Engineer: The target is a DUF6385 domain-containing protein from Paenibacillus: MSKKTRHCLRKGRSCLPPRCKKNGESKKPCGSNRKPASPFFSEQVFADISTTDDFIALPPQDTSNKSVYSYAVVNKGSEPVLAQVEIGPNGRDYTIDVEEVVPTGATAVVVPARFQRFTRLLVRSLNVGKPTGVTVYFQSQRAR

The starting nanobody, numbered sequentially, is: EVQLVESGGGLVQAGGSLRLSCVASGIIIEDYQLAWYRQPPGNERDWVATIFKTSTIYADSVKGRFTVSRDNAKNTLYLQMNSLEPEDTATYYCWDDDNDIWGQGTLVTVSS

Structure prediction before any mutation:
């Protein structure tokens, strides 16, 4: 399928309208660049979280306009951390979807296995009385 | 019923400080995960800080300038805001994450 009408721009390429013909054929070729829109990247960083024996929930993320997204949990502290991903339809009601232990010095990437509009990460010390410090990144892309 | 009432907003010059309060009724705040959010004019609500037990976490944009705390005797959550910038202009809300209850908000305006 092609394309549309357009101009050969000033560049010294030979561009011809659609049924053209010359090379640079771009279609749109004659130079036309019909590139798809670039994804919008977004990032939210939750730095220097000190864990406790109970889960602390990070803010909910509305994923309705995101094509891909994930959490990264960076554990540069001295003890392991338990990370849990919750998913739910409305930002209030959640179920646990994925859970992962992140050892000292490790980075884990955790993403919901099942899709629901809202997701959030929760973290706690893996072992009672043994807190650690972690930094969490939520990274996402959406089409324009 | 659970209610959260924010106060302490106002007009302040850049570089200044302000302390917001959120008085809770219907819960004992010591037992709940609580958060501050803010809504800049014309924008969506943005997370500011969360407190649960001895753990506090902050958005990168406010870390080092804002401090969340609570006074259990007064059942009140605080947000101490220092080194304020015009970009901190917003309506500030207190949120009870466990019950999904919001306060009505208090407006902070930071002028240059």
């Amino acid at each position: 399928m092609s394309k549309k009408t357009r101009h050969c721009l000033r560049k010294g390429r030979s561009c011809l309208p659609p049924r053209c013909k010359k090379n640079g054929e771009s279609k749109k070729p004659c130079g036309s660049n019909r590139k798809p829109a670039s994804p919008f990247f977004s990032e939210q960083v939750f730095a220097d979280i000190s864990t406790t024996d109970d889960f602390i929930a990070l803010p909910p993320q509305d994923t309705s306009n995101k094509s891909v997204y994930s959490y990264a949990v960076v554990n540069k502290g001295s003890e392991p951390v338990l990370a849990q991903v919750e998913i739910g339809p409305n930002g209030r009601d959640y179920t646990i979807d994925v859970e992962e232990v992140v050892p000292t010095g490790a980075t884990a990437v955790v993403v919901p296995a099942r899709f629901q509009r809202f997701t959030r990460l929760l973290v706690r010390s893996l072992n009672v009385g043994k807190p650690t410090g972690v930094t969490v990144y939520f990274q996402s892309q959406r089409a324009r | 019923e659970v209610q959260l009432v924010e106060s302490g907003g106002g007009l302040v010059q850049a570089g200044g400080s302000l302390r917001l309060s959120c008085v809770a009724s219907g819960i004992i705040i010591e037992d709940y995960q609580l958060a501050w959010y803010r809504q800049p004019p014309g924008n969506e609500r943005d997370w500011v800080a969360t407190i649960f037990k001895t753990s506090t976490i902050y958005a990168d944009s406010v870390k080092g300038r804002f401090t969340v705390s609570r006074d259990n005797a007064k059942n009140t959550l605080y947000l101490q805001m220092n080194s304020l910038e015009p970009e901190d202009t917003a309506t500030y809300y207190c949120w009870d994450d466990d019950n999904d209850i919001w306060g009505q908000g208090t407006l902070v305006t930071v002028s240059s």

Analyst: All the structures and binding effects we discuss are computed predictions, not measurements.

Engineer: What does D100Q do? The binder's Asp100, in CDR3, rests against the target's Arg92 and forms a salt bridge with it.

Analyst: Predicted binding is far weaker than for the starting design, and the variant has no reliable placement on the target. Glutamine cannot supply the negative charge, so this particular design may depend on that salt bridge.

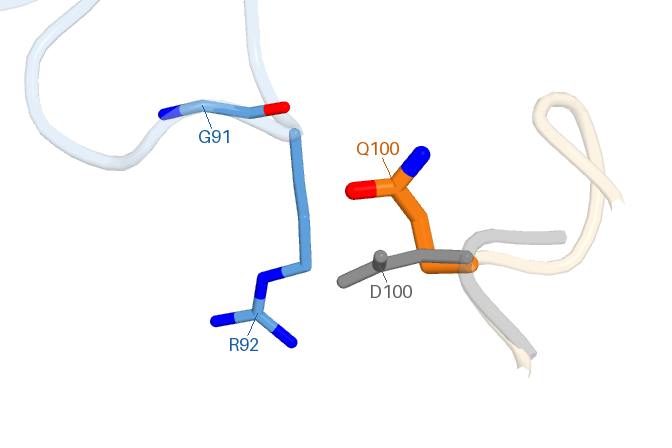
D100Q beside target Gly91 and Arg92, with the old side chain in gray, the new one in orange and target residues in blue. The close-ups each come from a single predicted structure, whose polar contacts are dashed; only those that persist from model to model count as bonds in the text.

Engineer: How about Q33L with T50I? Gln33 in CDR1 contacts target Ala57 and hydrogen-bonds to its backbone, while Thr50 in CDR2 lies against target Ile56.

Analyst: The pair scores far below the start, with no trustworthy binding geometry. Both swaps replace polar groups with hydrocarbon, and leucine cannot make the glutamine's hydrogen bond, but this variant cannot separate their effects.

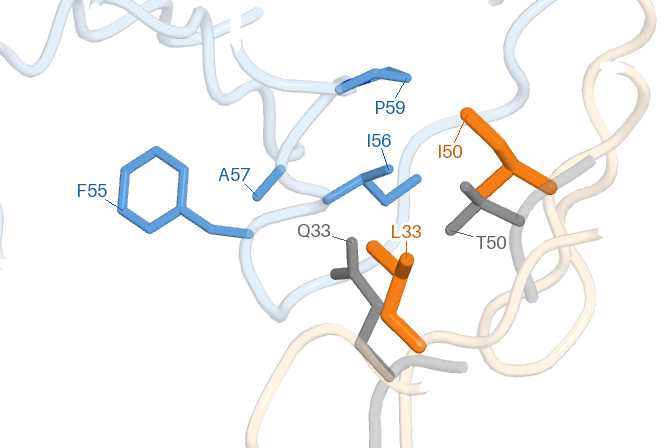
Q33L and T50I, with target Phe55, Ile56, Ala57 and Pro59.

Engineer: Asp97 in CDR3 makes a salt bridge with target Arg120. What happens with D97S?

Analyst: The modelled interface deteriorates sharply, leaving the binder's position uncertain. Serine gives up the charge pairing and may be too small to offer anything in return.

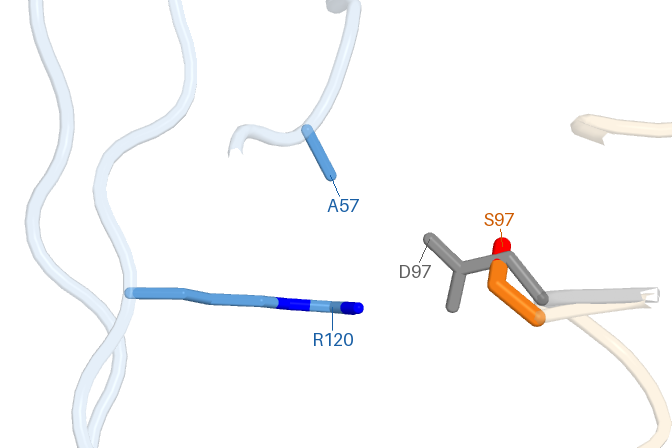
D97S near target Ala57 and Arg120.

Engineer: And T54N? Thr54 in CDR2 only grazes target Thr52.

Analyst: It underperforms the start badly in silico, and no dependable complex emerges. So light a contact does not explain so large a loss.

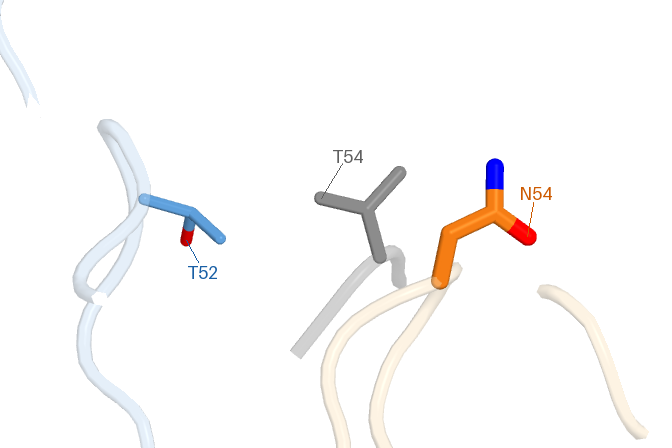
T54N alongside target Thr52.

Engineer: Phe52 in CDR2 lies against target Asp54, Phe55 and Ile56. How does F52L fare?

Analyst: Predicted binding is much weaker, with no clear docking arrangement. Leucine is still hydrophobic, but probably cannot cover this stretch as a broad, flat ring does.

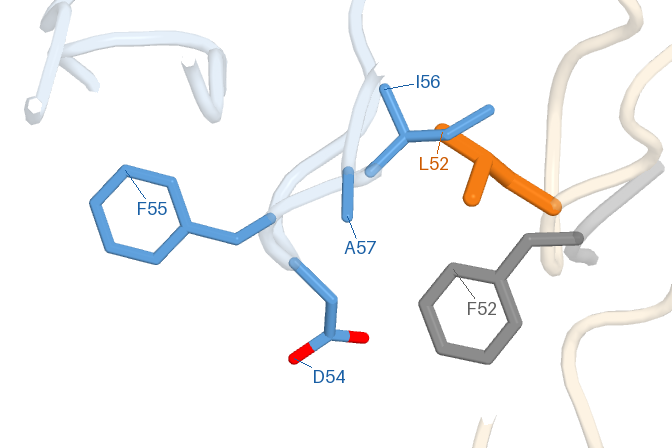
F52L with target Asp54, Phe55, Ile56 and Ala57.

Engineer: What about S55W? Ser55 in CDR2 hydrogen-bonds to the backbone of target Ser50.

Analyst: It scores far below the start, and its contacts cannot be assigned with confidence. Tryptophan removes the hydroxyl and probably crowds a close approach to the target's backbone.

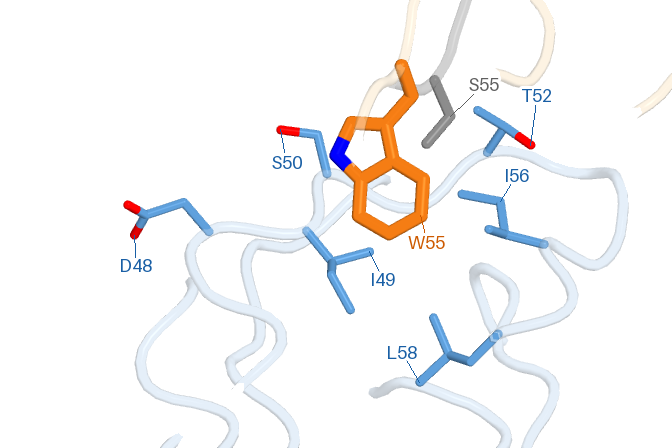
S55W among target Asp48, Ile49, Ser50, Thr52, Ile56 and Leu58.

Engineer: What does Q33L do alone, at the binder glutamine that hydrogen-bonds to target Ala57?

Analyst: The modelled interface deteriorates severely, and the binder finds no convincing position. This swap is therefore damaging without T50I, plausibly because it leaves a backbone group on the target without its polar partner.

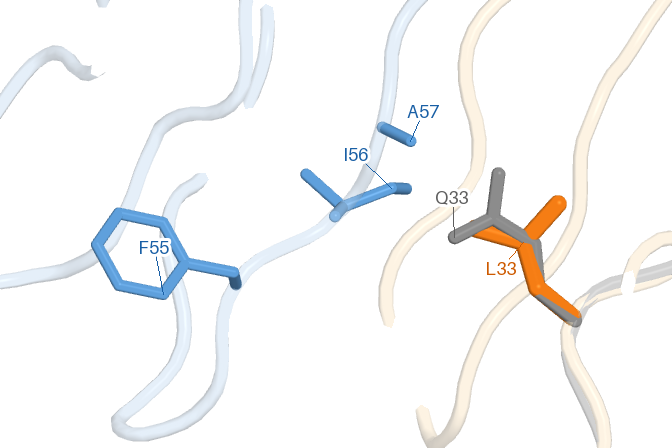
Q33L next to target Phe55, Ile56 and Ala57.

Engineer: Back at binder Asp100 and its salt bridge to target Arg92, what comes of D100N?

Analyst: Much weaker predicted binding, without a reliable pose. Asparagine has nearly the shape of aspartate, which suggests that the charge matters in the starting design.

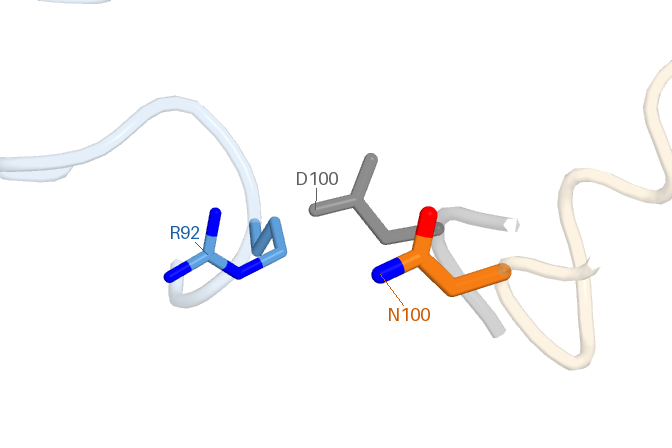
D100N beside target Arg92.

Engineer: Suppose I57F comes with D100G. Ile57 in CDR2 contacts target Ile49 and Ile56, and binder Asp100 pairs with target Arg92.

Analyst: That variant falls far below the start and cannot be placed with confidence. Losing the charge could account for this, as could a floppier loop, so the phenylalanine's own effect is unclear.

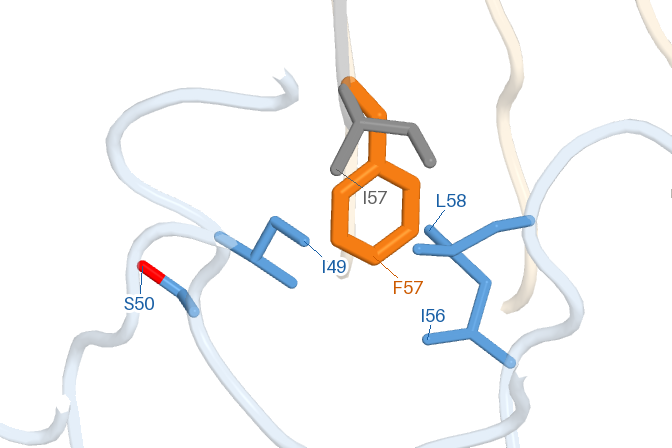
I57F with target Ile49, Ser50, Ile56 and Leu58.

Engineer: How about Y32H with S55T? Tyr32 in CDR1 has no consistent target contact, and binder Ser55 bonds to the backbone of target Ser50.

Analyst: This outperforms the start in silico and becomes the running best, carrying both swaps forward. Binder Thr55 keeps the hydrogen bond and adds contact with target Ile56, while binder His32 makes no lasting contact. Threonine's extra methyl plausibly adds hydrophobic packing while preserving the hydroxyl, though neither swap can take sole credit.

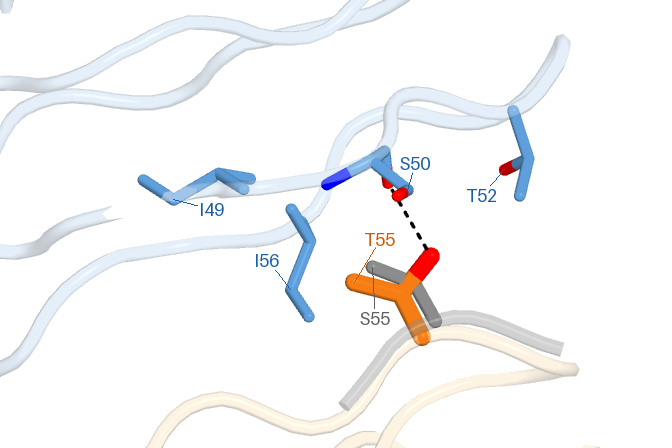
S55T among target Ile49, Ser50, Thr52 and Ile56.

Engineer: On that design, what do Q33K and D97Y do? Binder Gln33 bonds to the backbone of target Ala57, and binder Asp97 pairs with target Arg120.

Analyst: They score far below the running best, with no credible bound arrangement. Lysine cannot accept a hydrogen bond as glutamine can, and tyrosine may be too bulky for its site. Either or both could be responsible.

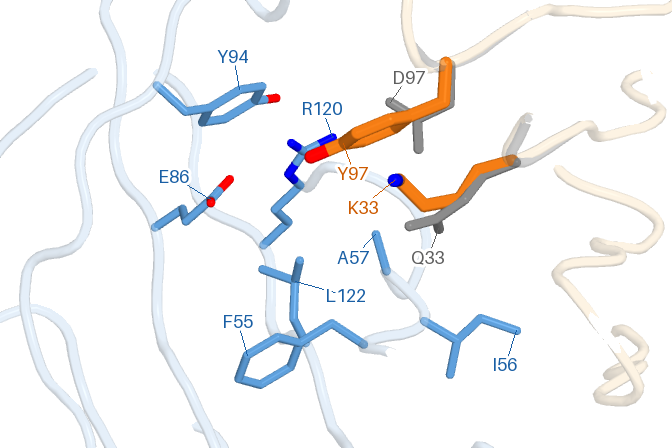
Q33K and D97Y, with target residues including Ile56, Ala57, Glu86 and Arg120.

Engineer: And T55G? Binder Thr55 bonds to the backbone of target Ser50 and leans on target Ile56.

Analyst: Predicted binding is far weaker. The glycine holds no persistent contact, and the binder shifts. Its Gln33 loses packing against target Ala57, its Phe52 leaves target Asp54, and its Lys63 loses a hydrogen bond to the backbone of target Ala47. The threonine appears to help align the wider interface.

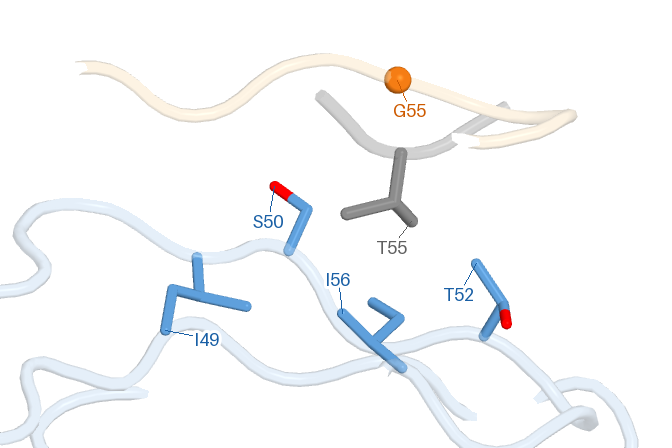
T55G with target Ile49, Ser50, Thr52 and Ile56.

Engineer: What about T50N with T55N? Binder Thr50 now just brushes target Ile56 and Ala57, while binder Thr55 engages target Ser50 and Ile56.

Analyst: The modelled interface deteriorates greatly, and the new contacts are uncertain. An amide at binder position 55 may not reproduce the hydroxyl's bonding geometry, but the other swap could also contribute.

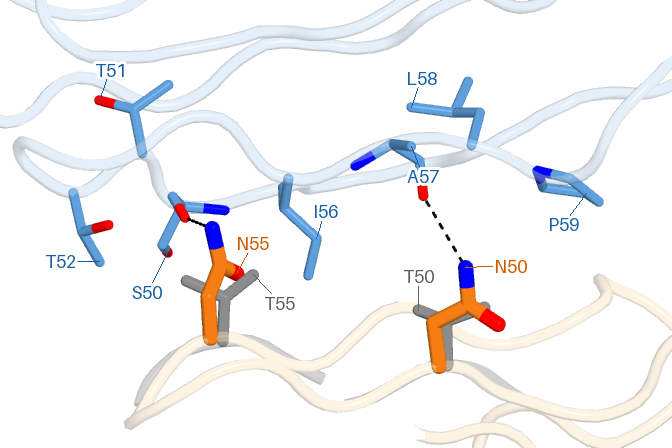
T50N and T55N, with target residues including Ser50, Thr52, Ile56 and Ala57.

Engineer: What does D100Q do on the running best? Binder Asp100 still has its packing and salt bridge with target Arg92.

Analyst: Here predicted binding is stronger, and the swap joins the running best. Binder Gln100 lies against target Arg92 without the salt bridge. Binder Lys53 gains contact with target Thr52, while binder Lys63 loses its bond to target Ala47. The same swap is very damaging in the starting design, so Y32H and S55T together seem to make the charge dispensable. Why glutamine then does better is less clear.

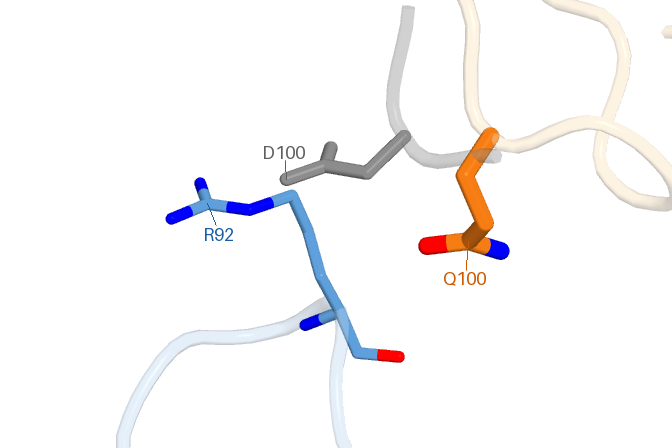
D100Q next to target Arg92.

Engineer: How does I57F fare as a single swap? Binder Ile57 now contacts target Phe46, Ile49 and Ile56.

Analyst: It scores about level with the running best and is not kept. The ring retains those contacts and also reaches target Leu58. Binder Thr55 gains packing against target Ser50 and binder Lys63 a salt bridge to target Asp48, but binder Phe52 loses target Phe55. This hydrophobic patch seems to accommodate a larger side chain without a net benefit.

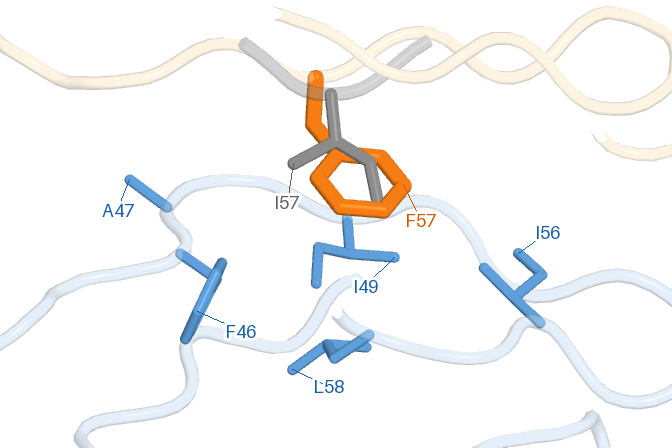
I57F among target Phe46, Ala47, Ile49, Ile56 and Leu58.

Engineer: And I57S, replacing the same isoleucine against target Phe46, Ile49 and Ile56?

Analyst: It underperforms heavily in silico, with no dependable placement. A small polar serine probably cannot cover the nonpolar surface that isoleucine and phenylalanine both reach.

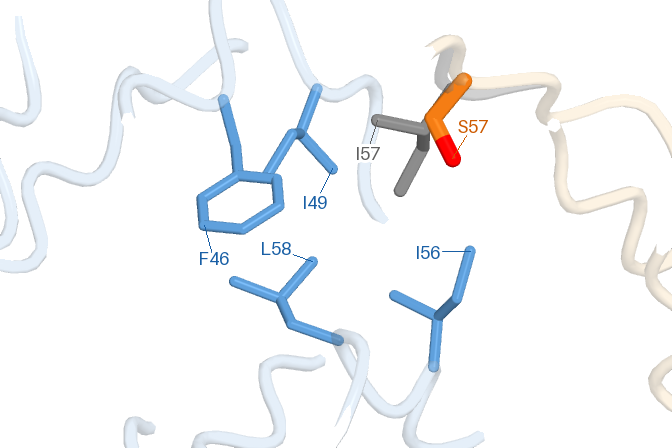
I57S with target Phe46, Ile49, Ile56 and Leu58.

Engineer: What happens with D97H, where binder Asp97 forms the salt bridge to target Arg120?

Analyst: The modelled interface improves, making this the running best. Binder His97 only skims target Ala57 and Arg120. Binder Lys63 gains a salt bridge to target Asp48, while binder Phe52 loses contact with target Phe55 and binder Gln100 with target Arg92. The Arg120 salt bridge is evidently dispensable here. The lysine's pairing may compensate, but the contacts do not fully explain the gain.

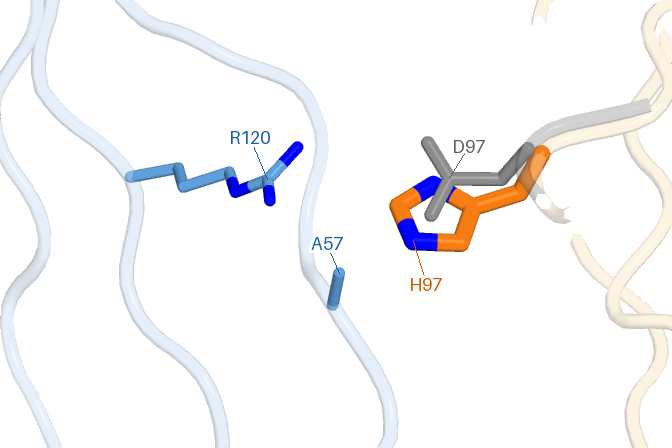
D97H near target Ala57 and Arg120.

Engineer: Which design is best overall?

Analyst: The one carrying Y32H, S55T, D97H and D100Q, whose predicted binding is far stronger than the start's and whose interface is confidently modelled: EVQLVESGGGLVQAGGSLRLSCVASGIIIEDHQLAWYRQPPGNERDWVATIFKTTTIYADSVKGRFTVSRDNAKNTLYLQMNSLEPEDTATYYCWDHDNQIWGQGTLVTVSS

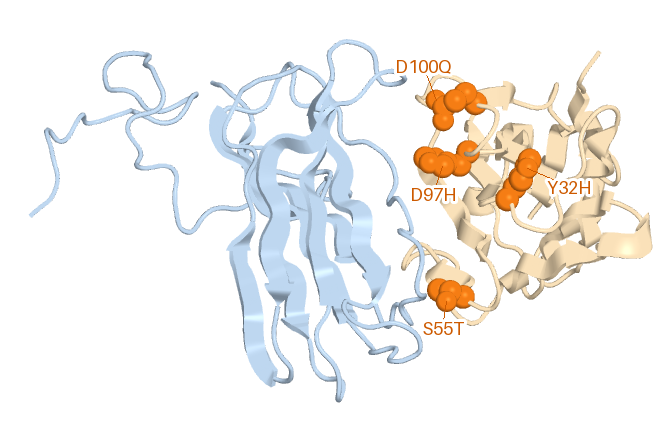
The whole final complex, with the target in pale blue, the binder in pale orange and side chains that differ from the start as orange spheres.

Engineer: So what does this target want from a binder?

Analyst: The predictions favor hydrogen bonds to its loop backbone, flanked by hydrophobic packing. On the binder, that means glutamine at 33 for target Ala57 and a small hydroxyl-bearing residue at 55 for target Ser50, with threonine also reaching target Ile56. They favor an aromatic ring at binder position 52 against target Asp54 and Ile56, and a sizeable hydrophobe, isoleucine or phenylalanine, at 57 against target Ile49.

Binder Trp47 also covers target Phe46 and Pro59, and binder Lys53 and Lys63 pair with target Asp54 and Asp48 respectively, though no variant tests those positions.

In the binder, the predictions argue against leucine at 33 or 52, asparagine at 54, glycine or tryptophan at 55, and serine at 57. CDR3 depends on context: removing either Asp97 or Asp100 is costly in the starting design, yet with His32 and Thr55 in place, the predictions favor Gln100 and then His97.